The target is a glutaredoxin-like protein from the Colletotrichum acutatum species complex. Its site spans a helical face, a strand and loop residues near the N-terminus.

Target sequence: MFAPTRRLFQKVQPCRITLFSRDECGLCVRAKSALSNVWDRRPFAYTEVVITKPENKKWRDLYDFDVPVIHISKAEAPEEDVKLVGKAVKLMHRFDPDQIEAKMDQVEGGK

The binder is a nanobody, starting from this sequence: DVQLVESGGGLVQPGGSLRLSCAASESLKDSYQLAWYRQGPGEQRELVAVILSPDFIKYADSVKGRFTISRDNAKNMVYLLMSNLRPEDTAVYYCNRYGYGPWGQGTQVTVSS

Backbone model:
Amino acid sequence: MFAPTRRLFQKVQPCRITLFSRDECGLCVRAKSALSNVWDRRPFAYTEVVITKPENKKWRDLYDFDVPVIHISKAEAPEEDVKLVGKAVKLMHRFDPDQIEAKMDQVEGGK
Amino acid sequence: DVQLVESGGGLVQPGGSLRLSCAASESLKDSYQLAWYRQGPGEQRELVAVILSPDFIKYADSVKGRFTISRDNAKNMVYLLMSNLRPEDTAVYYCNRYGYGPWGQGTQVTVSS
């Protein structure tokens, strides 16, 4: 008997979304609501970077006045790197589910 | 790496409640995304609940409003509080890191009158 599949997510999660956020951020709450809406239709790999944490100082230096920011990448893309943000597929400040899905389409359509 | 062992299953009547526990072999890192899955008789394993971050939690539509996932990092525990249980909730329940491959033995939940 073949063992049960090692993942309930047999479908490849094509995208990873990284949210850059901070505590006590009303727009960040709205960003998570939009992400939750998209998740119900198109699950994605997810990572959250809370820029106010000491280990995230490089991201705080970059995004302190811009959060919420999301980067959309392929699920297997290398770890987020501050030196490569100019090439990142991203949305900043305010964005809705349709905009998120458009960026996901862009990433999935790219090789 | 971290091993997760499920417990707390049993026989319960429809409408009843049950709390499942999942014990980790080592400290649960904040970066771990933790989930409960289930597999009913003749069914494929499905995601029941996932903690993507402390304030980003998702549930399967079939369990929304009835099940609550939580974690206690100090005790290295993940929980699933199940209420208003129905016969279709009968399944083996599994705890794991979201997207991680190896599965434990699971814990059987049977909802029957």

The target's helix presents Lys32, Leu35, Ser36, Trp39 and Asp40, and its strand contributes Ala45, Tyr46, Thr47 and Glu48. Numbering is sequential along each chain and follows no antibody scheme. All structures and binding outcomes here are computed predictions, and none comes from an experiment.

The first candidate is Gly99Lys + Gly101Ser, both in CDR3. Gly99 has no lasting contact with the target, and Gly101 only grazes target Arg6. Owing to these mutations, the predicted complex weakens, and the starting design stays. The variant has no reliable placement, and the sparse glycine contacts do not explain the loss.

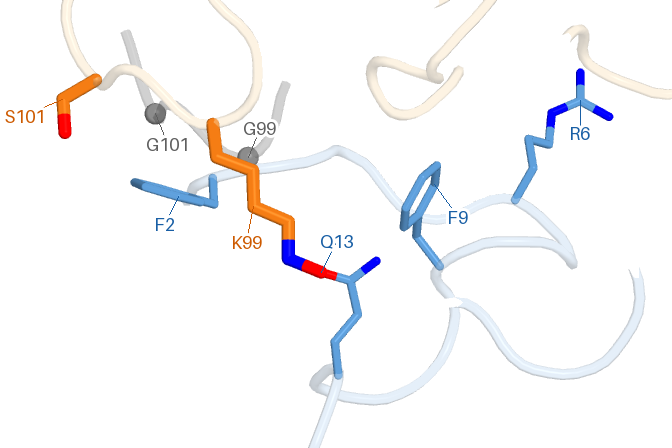
Gly99Lys + Gly101Ser, with old side chains gray, new ones orange, and target residues Phe2, Arg6, Phe9 and Gln13 blue. The close-ups each come from a single predicted structure, whose polar contacts are dashed; only those that persist from model to model count as bonds in the text.

Ser53His + Phe56Arg alters CDR2, where Ser53 hydrogen-bonds to target Glu48 and Phe56 rests against target Leu35, Ser36 and Tyr46. Predicted binding after this change is greatly reduced, and no dependable pose emerges. A charged arginine may be a poor substitute for a ring on this largely nonpolar patch, though the histidine could also contribute.

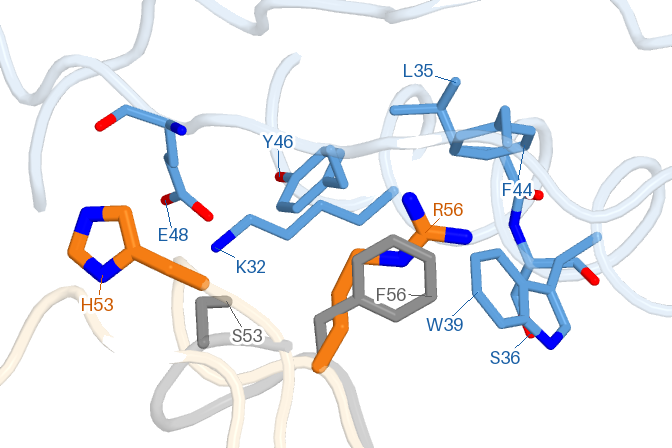
Ser53His + Phe56Arg laid onto the earlier pose, with target Leu35, Ser36, Tyr46 and Glu48.

Phe56Ser + Gly101Trp replaces the same ring and the glycine near target Arg6. Against the best design so far, the variant is predicted to bind far more weakly. Its position is uncertain. Serine probably leaves the patch uncovered, and a tryptophan in another loop evidently does not compensate.

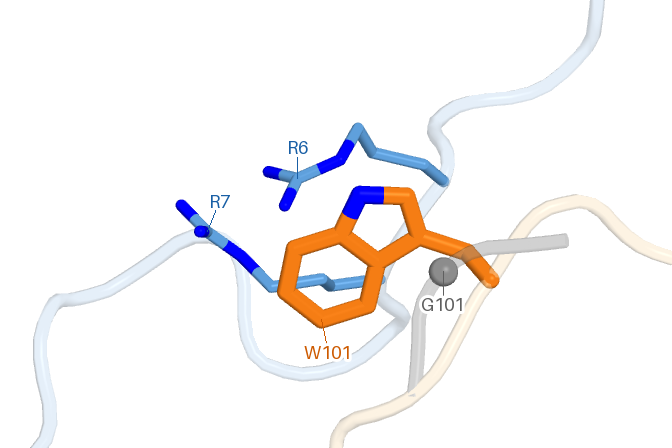
Gly101Trp laid onto the earlier pose, with target Arg6 and Arg7.

Phe56Trp + Lys58Tyr enlarges the ring and replaces a CDR2 lysine. Lys58 hydrogen-bonds to the side chain and backbone of target Ser36, lies against Trp39 and forms a salt bridge with Asp40. With these mutations, the modelled complex weakens sharply and has no clear geometry. Tyrosine cannot keep the salt bridge, which is one plausible cause.

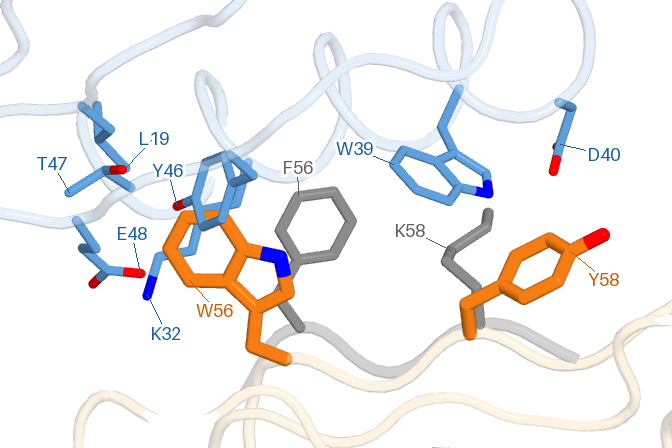
Phe56Trp + Lys58Tyr laid onto the earlier pose, with target Trp39, Asp40 and Tyr46.

Asp55Tyr + Phe56Leu changes the ring and its CDR2 neighbour, which pairs with target Lys32 but sits near the like charge of target Glu48. Computed binding afterwards is about unchanged, and the starting design is kept.

In a shifted pose, Leu56 touches only target Tyr46. Tyr55 lies against target Glu48 and Val50, hydrogen-bonds to target Lys53 and makes a backbone hydrogen bond with target Lys32. Binder Gln33, Ser53 and Lys58 also gain contacts. These additions may offset the lost salt bridge and the smaller reach of leucine.

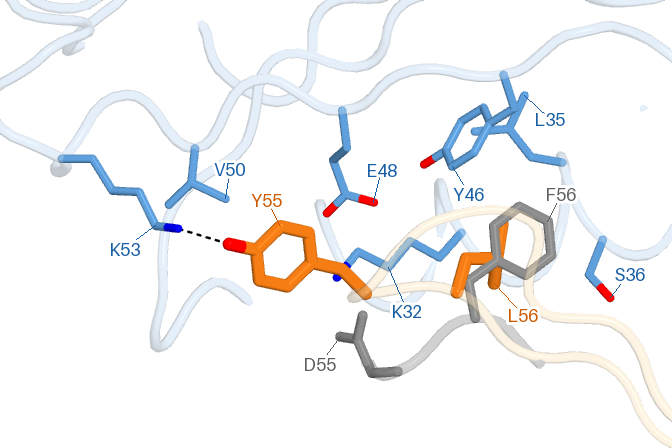
Asp55Tyr + Phe56Leu with target Lys32, Tyr46, Glu48, Val50 and Lys53.

Phe56Pro + Lys58Tyr replaces two residues that meet the target helix around Ser36. This variant is expected to bind much more weakly than the best design so far, and it cannot be placed reliably. Besides removing a ring and a charge, the pair may distort CDR2, since proline restricts the backbone.

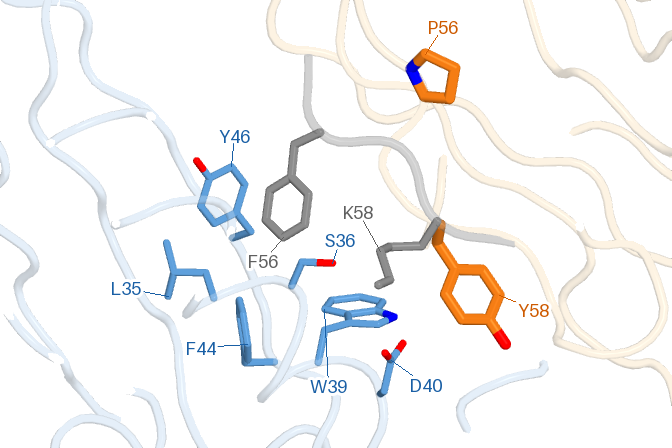
Phe56Pro + Lys58Tyr laid onto the earlier pose, with target Ser36, Trp39, Asp40 and Tyr46.

Tyr32Asp + Tyr100Lys puts charges in place of a CDR1 and a CDR3 tyrosine, neither in steady contact with the target. Owing to this pair, the predicted complex strengthens, and both mutations are carried forward. The new residues make no lasting contact either, but the pose shifts, bringing framework Gln44 against target Phe9 and framework Leu47 against target Leu8. The effect seems indirect, perhaps through loop shape, and cannot be assigned to either mutation.

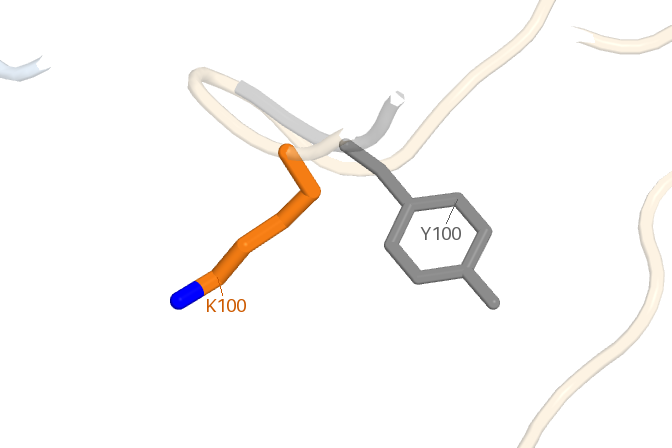
Tyr100Lys, with no target residue near enough to be drawn.

Gln33Phe + Tyr98Trp replaces a CDR1 glutamine that hydrogen-bonds to the backbone of target Tyr46 and a CDR3 tyrosine that leans on target Trp39. Predicted binding after these mutations falls steeply, with no trustworthy pose. A phenylalanine side chain cannot make that hydrogen bond, and the larger tryptophan may crowd the site.

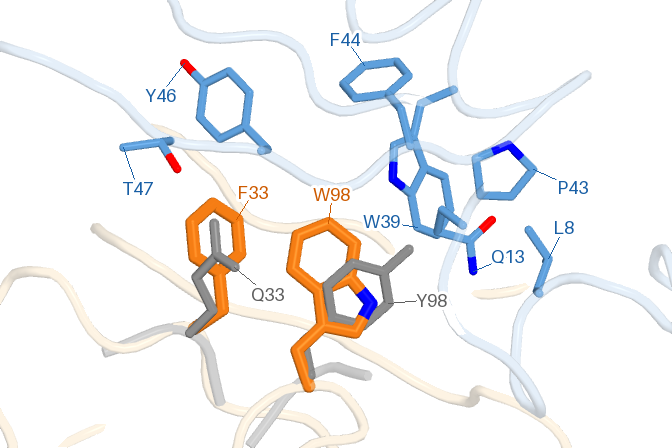
Gln33Phe + Tyr98Trp laid onto the earlier pose, with target Gln13, Trp39 and Tyr46.

Gln33Tyr + Ser53Ala changes the hydrogen-bond partners of the target strand at Tyr46 and Glu48. Compared with the best design so far, the variant is predicted to bind far more weakly. Its contacts are unresolved. A bulky ring may fit poorly where an amide meets the backbone, and the alanine's share is unknown.

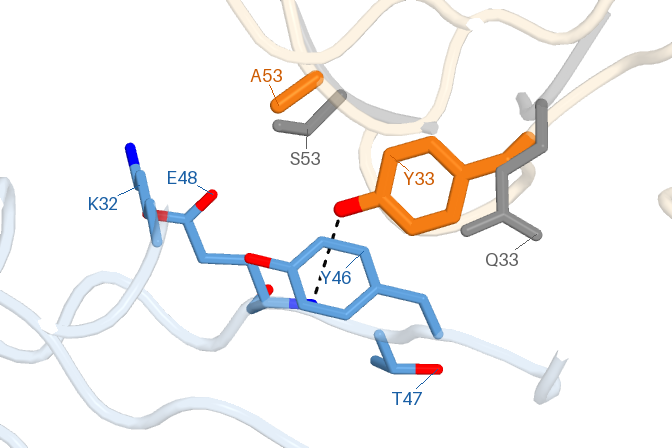
Gln33Tyr + Ser53Ala with target Tyr46, Thr47 and Glu48.

Ser53Asn + Phe56Leu enlarges the residue beside target Glu48 and trims the one covering target Leu35, Ser36 and Tyr46. As a result, the modelled complex weakens greatly and lacks a settled pose. Leucine is tolerated alongside Asp55Tyr, so either it needs that tyrosine's support or the asparagine does the harm here.

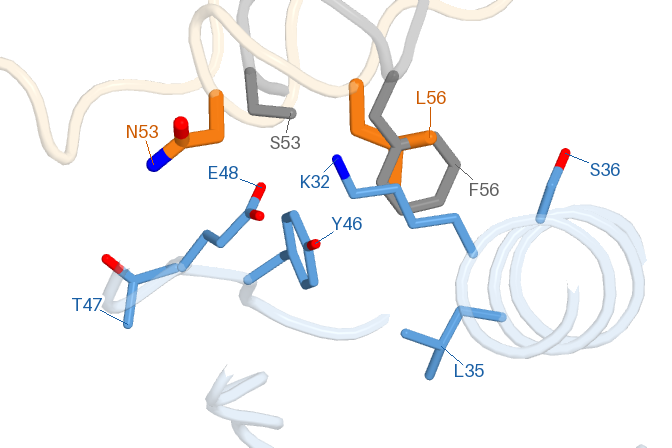
Ser53Asn + Phe56Leu with target Leu35, Ser36, Tyr46 and Glu48.

Gln33Asn + Tyr98Phe shortens the amide bonded to the backbone of target Tyr46 and removes the hydroxyl from the ring on target Trp39. Predicted binding after this change is greatly improved, and the variant becomes the best design so far.

Asn33 keeps the backbone hydrogen bond, while Phe98 contacts target Gln13 and Ala45 as well as Trp39. Binder Phe56 now reaches Trp39 too, and binder Ser53 trades its bond with target Glu48 for contact with Tyr46. Slightly smaller side chains of similar chemistry may let the binder sit more snugly on the target's rings, although neither mutation is tested alone.

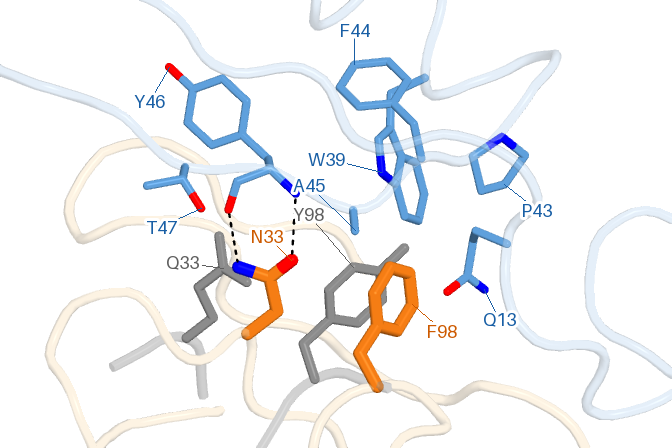
Gln33Asn + Tyr98Phe with target Gln13, Trp39, Ala45 and Tyr46.

Phe56Met + Lys58His replaces a ring that now touches target Ser36, Trp39, Phe44 and Tyr46, and the lysine bonded to target Ser36 and Asp40. The variant is computed to bind much more weakly than the best design so far, with no reliable placement. Methionine lacks a flat face, and histidine is probably too short and too seldom charged to stand in for lysine.

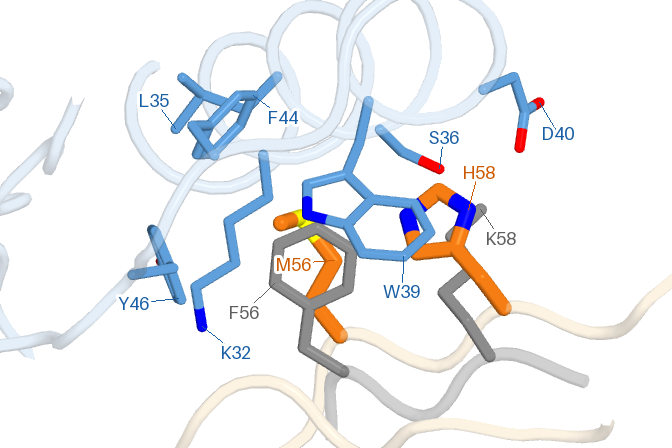
Phe56Met + Lys58His with target Ser36, Trp39, Asp40, Phe44 and Tyr46.

Phe56Pro + Phe98Arg exchanges both binder rings that touch target Trp39. Owing to these mutations, the predicted complex weakens severely. No firm pose remains, plausibly because neither replacement reproduces the aromatic packing around that tryptophan.

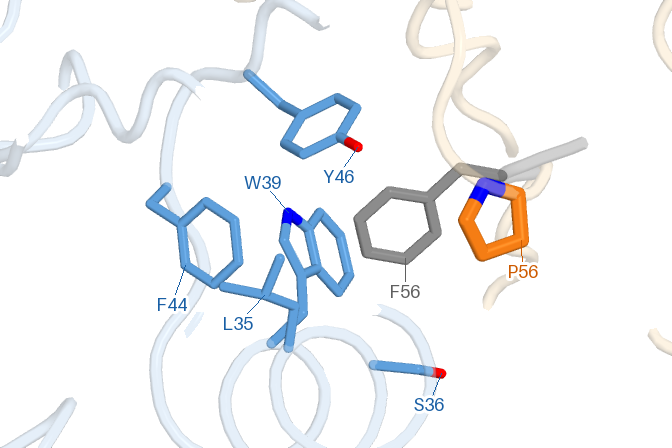
Phe56Pro laid onto the earlier pose, with target Trp39, Phe44 and Tyr46.

Asn33Gly + Phe56Tyr removes the amide at the backbone of target Tyr46 and adds a hydroxyl to the ring beside target Trp39 and Phe44. Expected binding afterwards is much reduced, and the arrangement is uncertain. Losing the hydrogen bond, burying a polar group, or both could account for this.

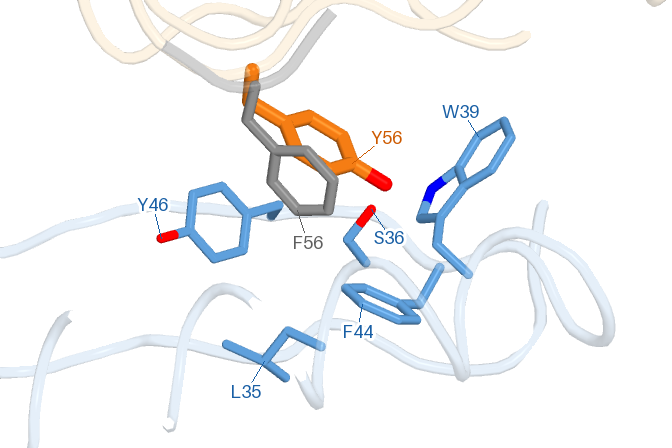
Phe56Tyr laid onto the earlier pose, with target Ser36, Trp39, Phe44 and Tyr46.

Asp55Glu + Phe56Lys lengthens the acid paired with target Lys32 and replaces the ring among the target's aromatics. Next to the best design so far, the variant is predicted to bind far more weakly. It has no dependable pose. Glutamate preserves the charge, so lysine on a nonpolar surface is the likelier cause.

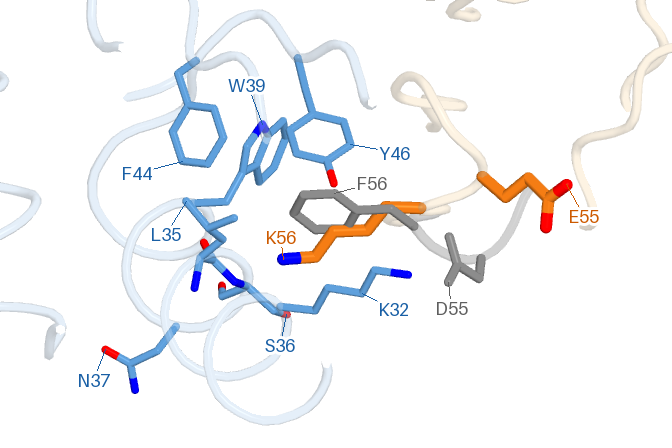
Asp55Glu + Phe56Lys laid onto the earlier pose, with target Lys32, Trp39, Phe44 and Tyr46.

Leu52Ala + Gly99Ile changes a CDR2 leucine spanning target Trp39 and Tyr46, and a glycine that now brushes target Val12. With this pair, the modelled complex weakens greatly. The pose shifts: Ala52 retains only Tyr46, Ile99 meets target Pro14 and Ala45, and binder Asn33 gains packing against Tyr46 while binder Ser53 loses it. The new contacts apparently fail to make up for those lost, including the one with Trp39.

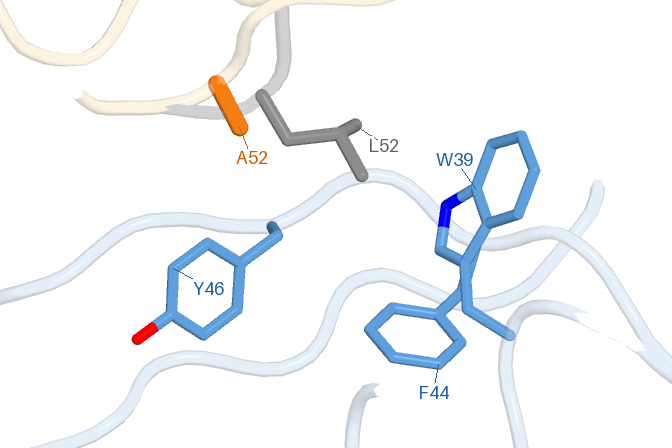
Leu52Ala with target Trp39, Phe44 and Tyr46.

Ser31Asn + Gly99Arg alters the rim, where Ser31 of CDR1 skims target Tyr46 and Thr47 and Gly99 skims target Val12. Predicted binding after these mutations is reduced. Asn31 settles against target Thr47 and Arg99 against target Pro14, but the binder moves, and its Lys58 and Phe98 lose packing with target Ser36 and Gln13, respectively. Added bulk at the rim may unseat the core.

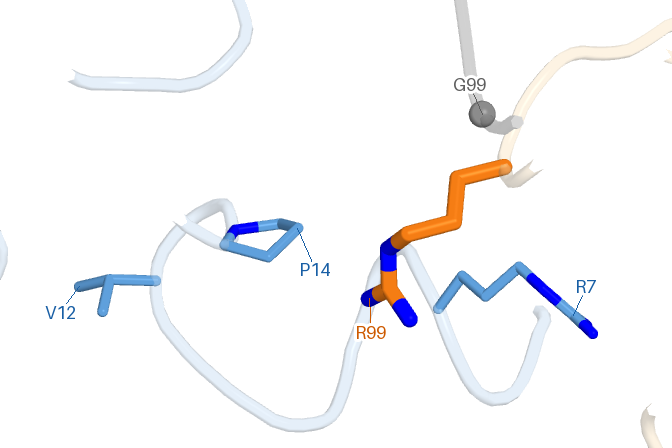
Gly99Arg with target Arg7, Val12 and Pro14.

Phe56Tyr + Lys58Ser modifies the ring beside target Trp39 and shortens the residue that reaches target Ser36 and Asp40. Relative to the best design so far, the variant is expected to bind much more weakly. Its placement is unclear. Serine cannot form the salt bridge, and the tyrosine hydroxyl may add to the cost.

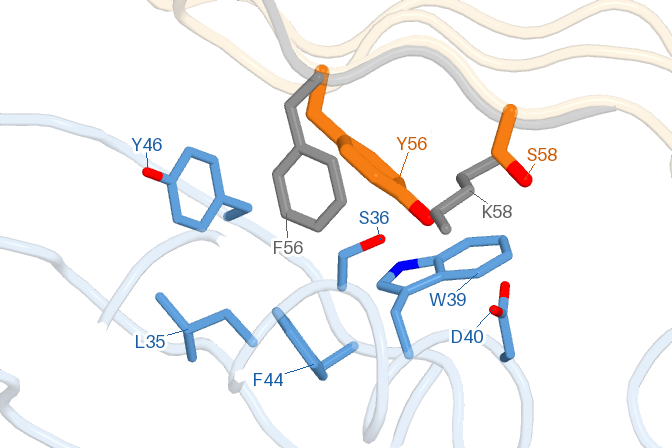
Phe56Tyr + Lys58Ser laid onto the earlier pose, with target Ser36, Trp39, Asp40 and Phe44.

Lys58Tyr + Gly99Pro replaces the same lysine and the glycine near target Val12. Owing to these mutations, the predicted complex weakens sharply and has no well-defined pose. Binder Phe56 is intact here, which suggests that the lysine matters in its own right, though proline could also distort CDR3.

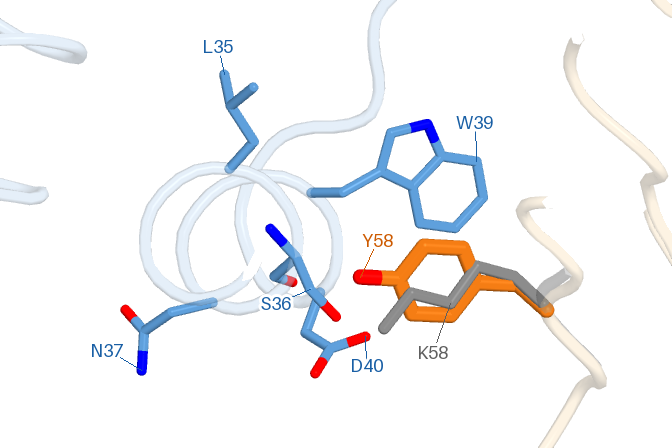
Lys58Tyr laid onto the earlier pose, with target Ser36, Trp39 and Asp40.

The best design overall carries Tyr32Asp + Gln33Asn + Tyr98Phe + Tyr100Lys. It is predicted to bind far better than the starting design, and its interface is modelled with confidence.

Final sequence: DVQLVESGGGLVQPGGSLRLSCAASESLKDSDNLAWYRQGPGEQRELVAVILSPDFIKYADSVKGRFTISRDNAKNMVYLLMSNLRPEDTAVYYCNRFGKGPWGQGTQVTVSS

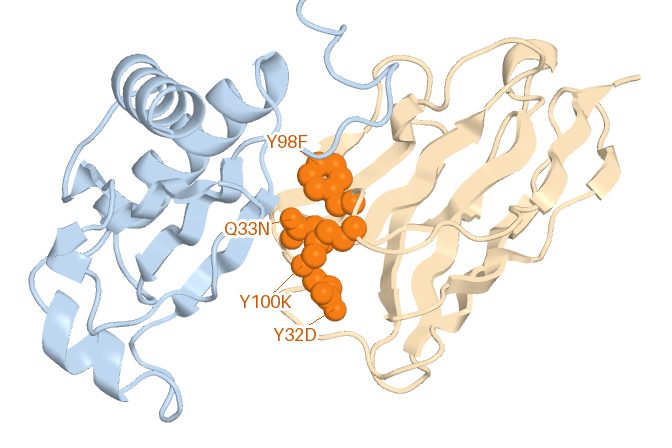
The final complex, with the target pale blue, the binder pale orange and side chains that differ from the start as orange spheres.

The predictions favor a binder that surrounds target Trp39 and Tyr46 with nonpolar side chains. Binder Leu52 and Phe56 touch both rings, with Leu47, Val50 and Phe98 also on Trp39 and Ser53 on Tyr46. Around this core they favor a short amide at binder position 33 for the backbone of target Tyr46, and a lysine at 58 for target Ser36 and Asp40. Binder Asp55 pairs with target Lys32, while framework Gln44, Arg45 and Trp103 meet the target loop at Phe9 and Gln10. Together, binder Asp32 and Lys100 are preferred to tyrosines, although neither has a steady contact.

The predictions disfavor aromatics or glycine at binder position 33, alanine at 52, tryptophan or arginine at 98, and every tested replacement of Ser53, Lys58 or Gly99. Replacing Phe56 breaks even only as leucine beside Tyr55. Because every candidate pairs two mutations, these preferences at single positions are inferences. Overall, predicted binding is best with the core's chemistry preserved and its fit adjusted in small steps.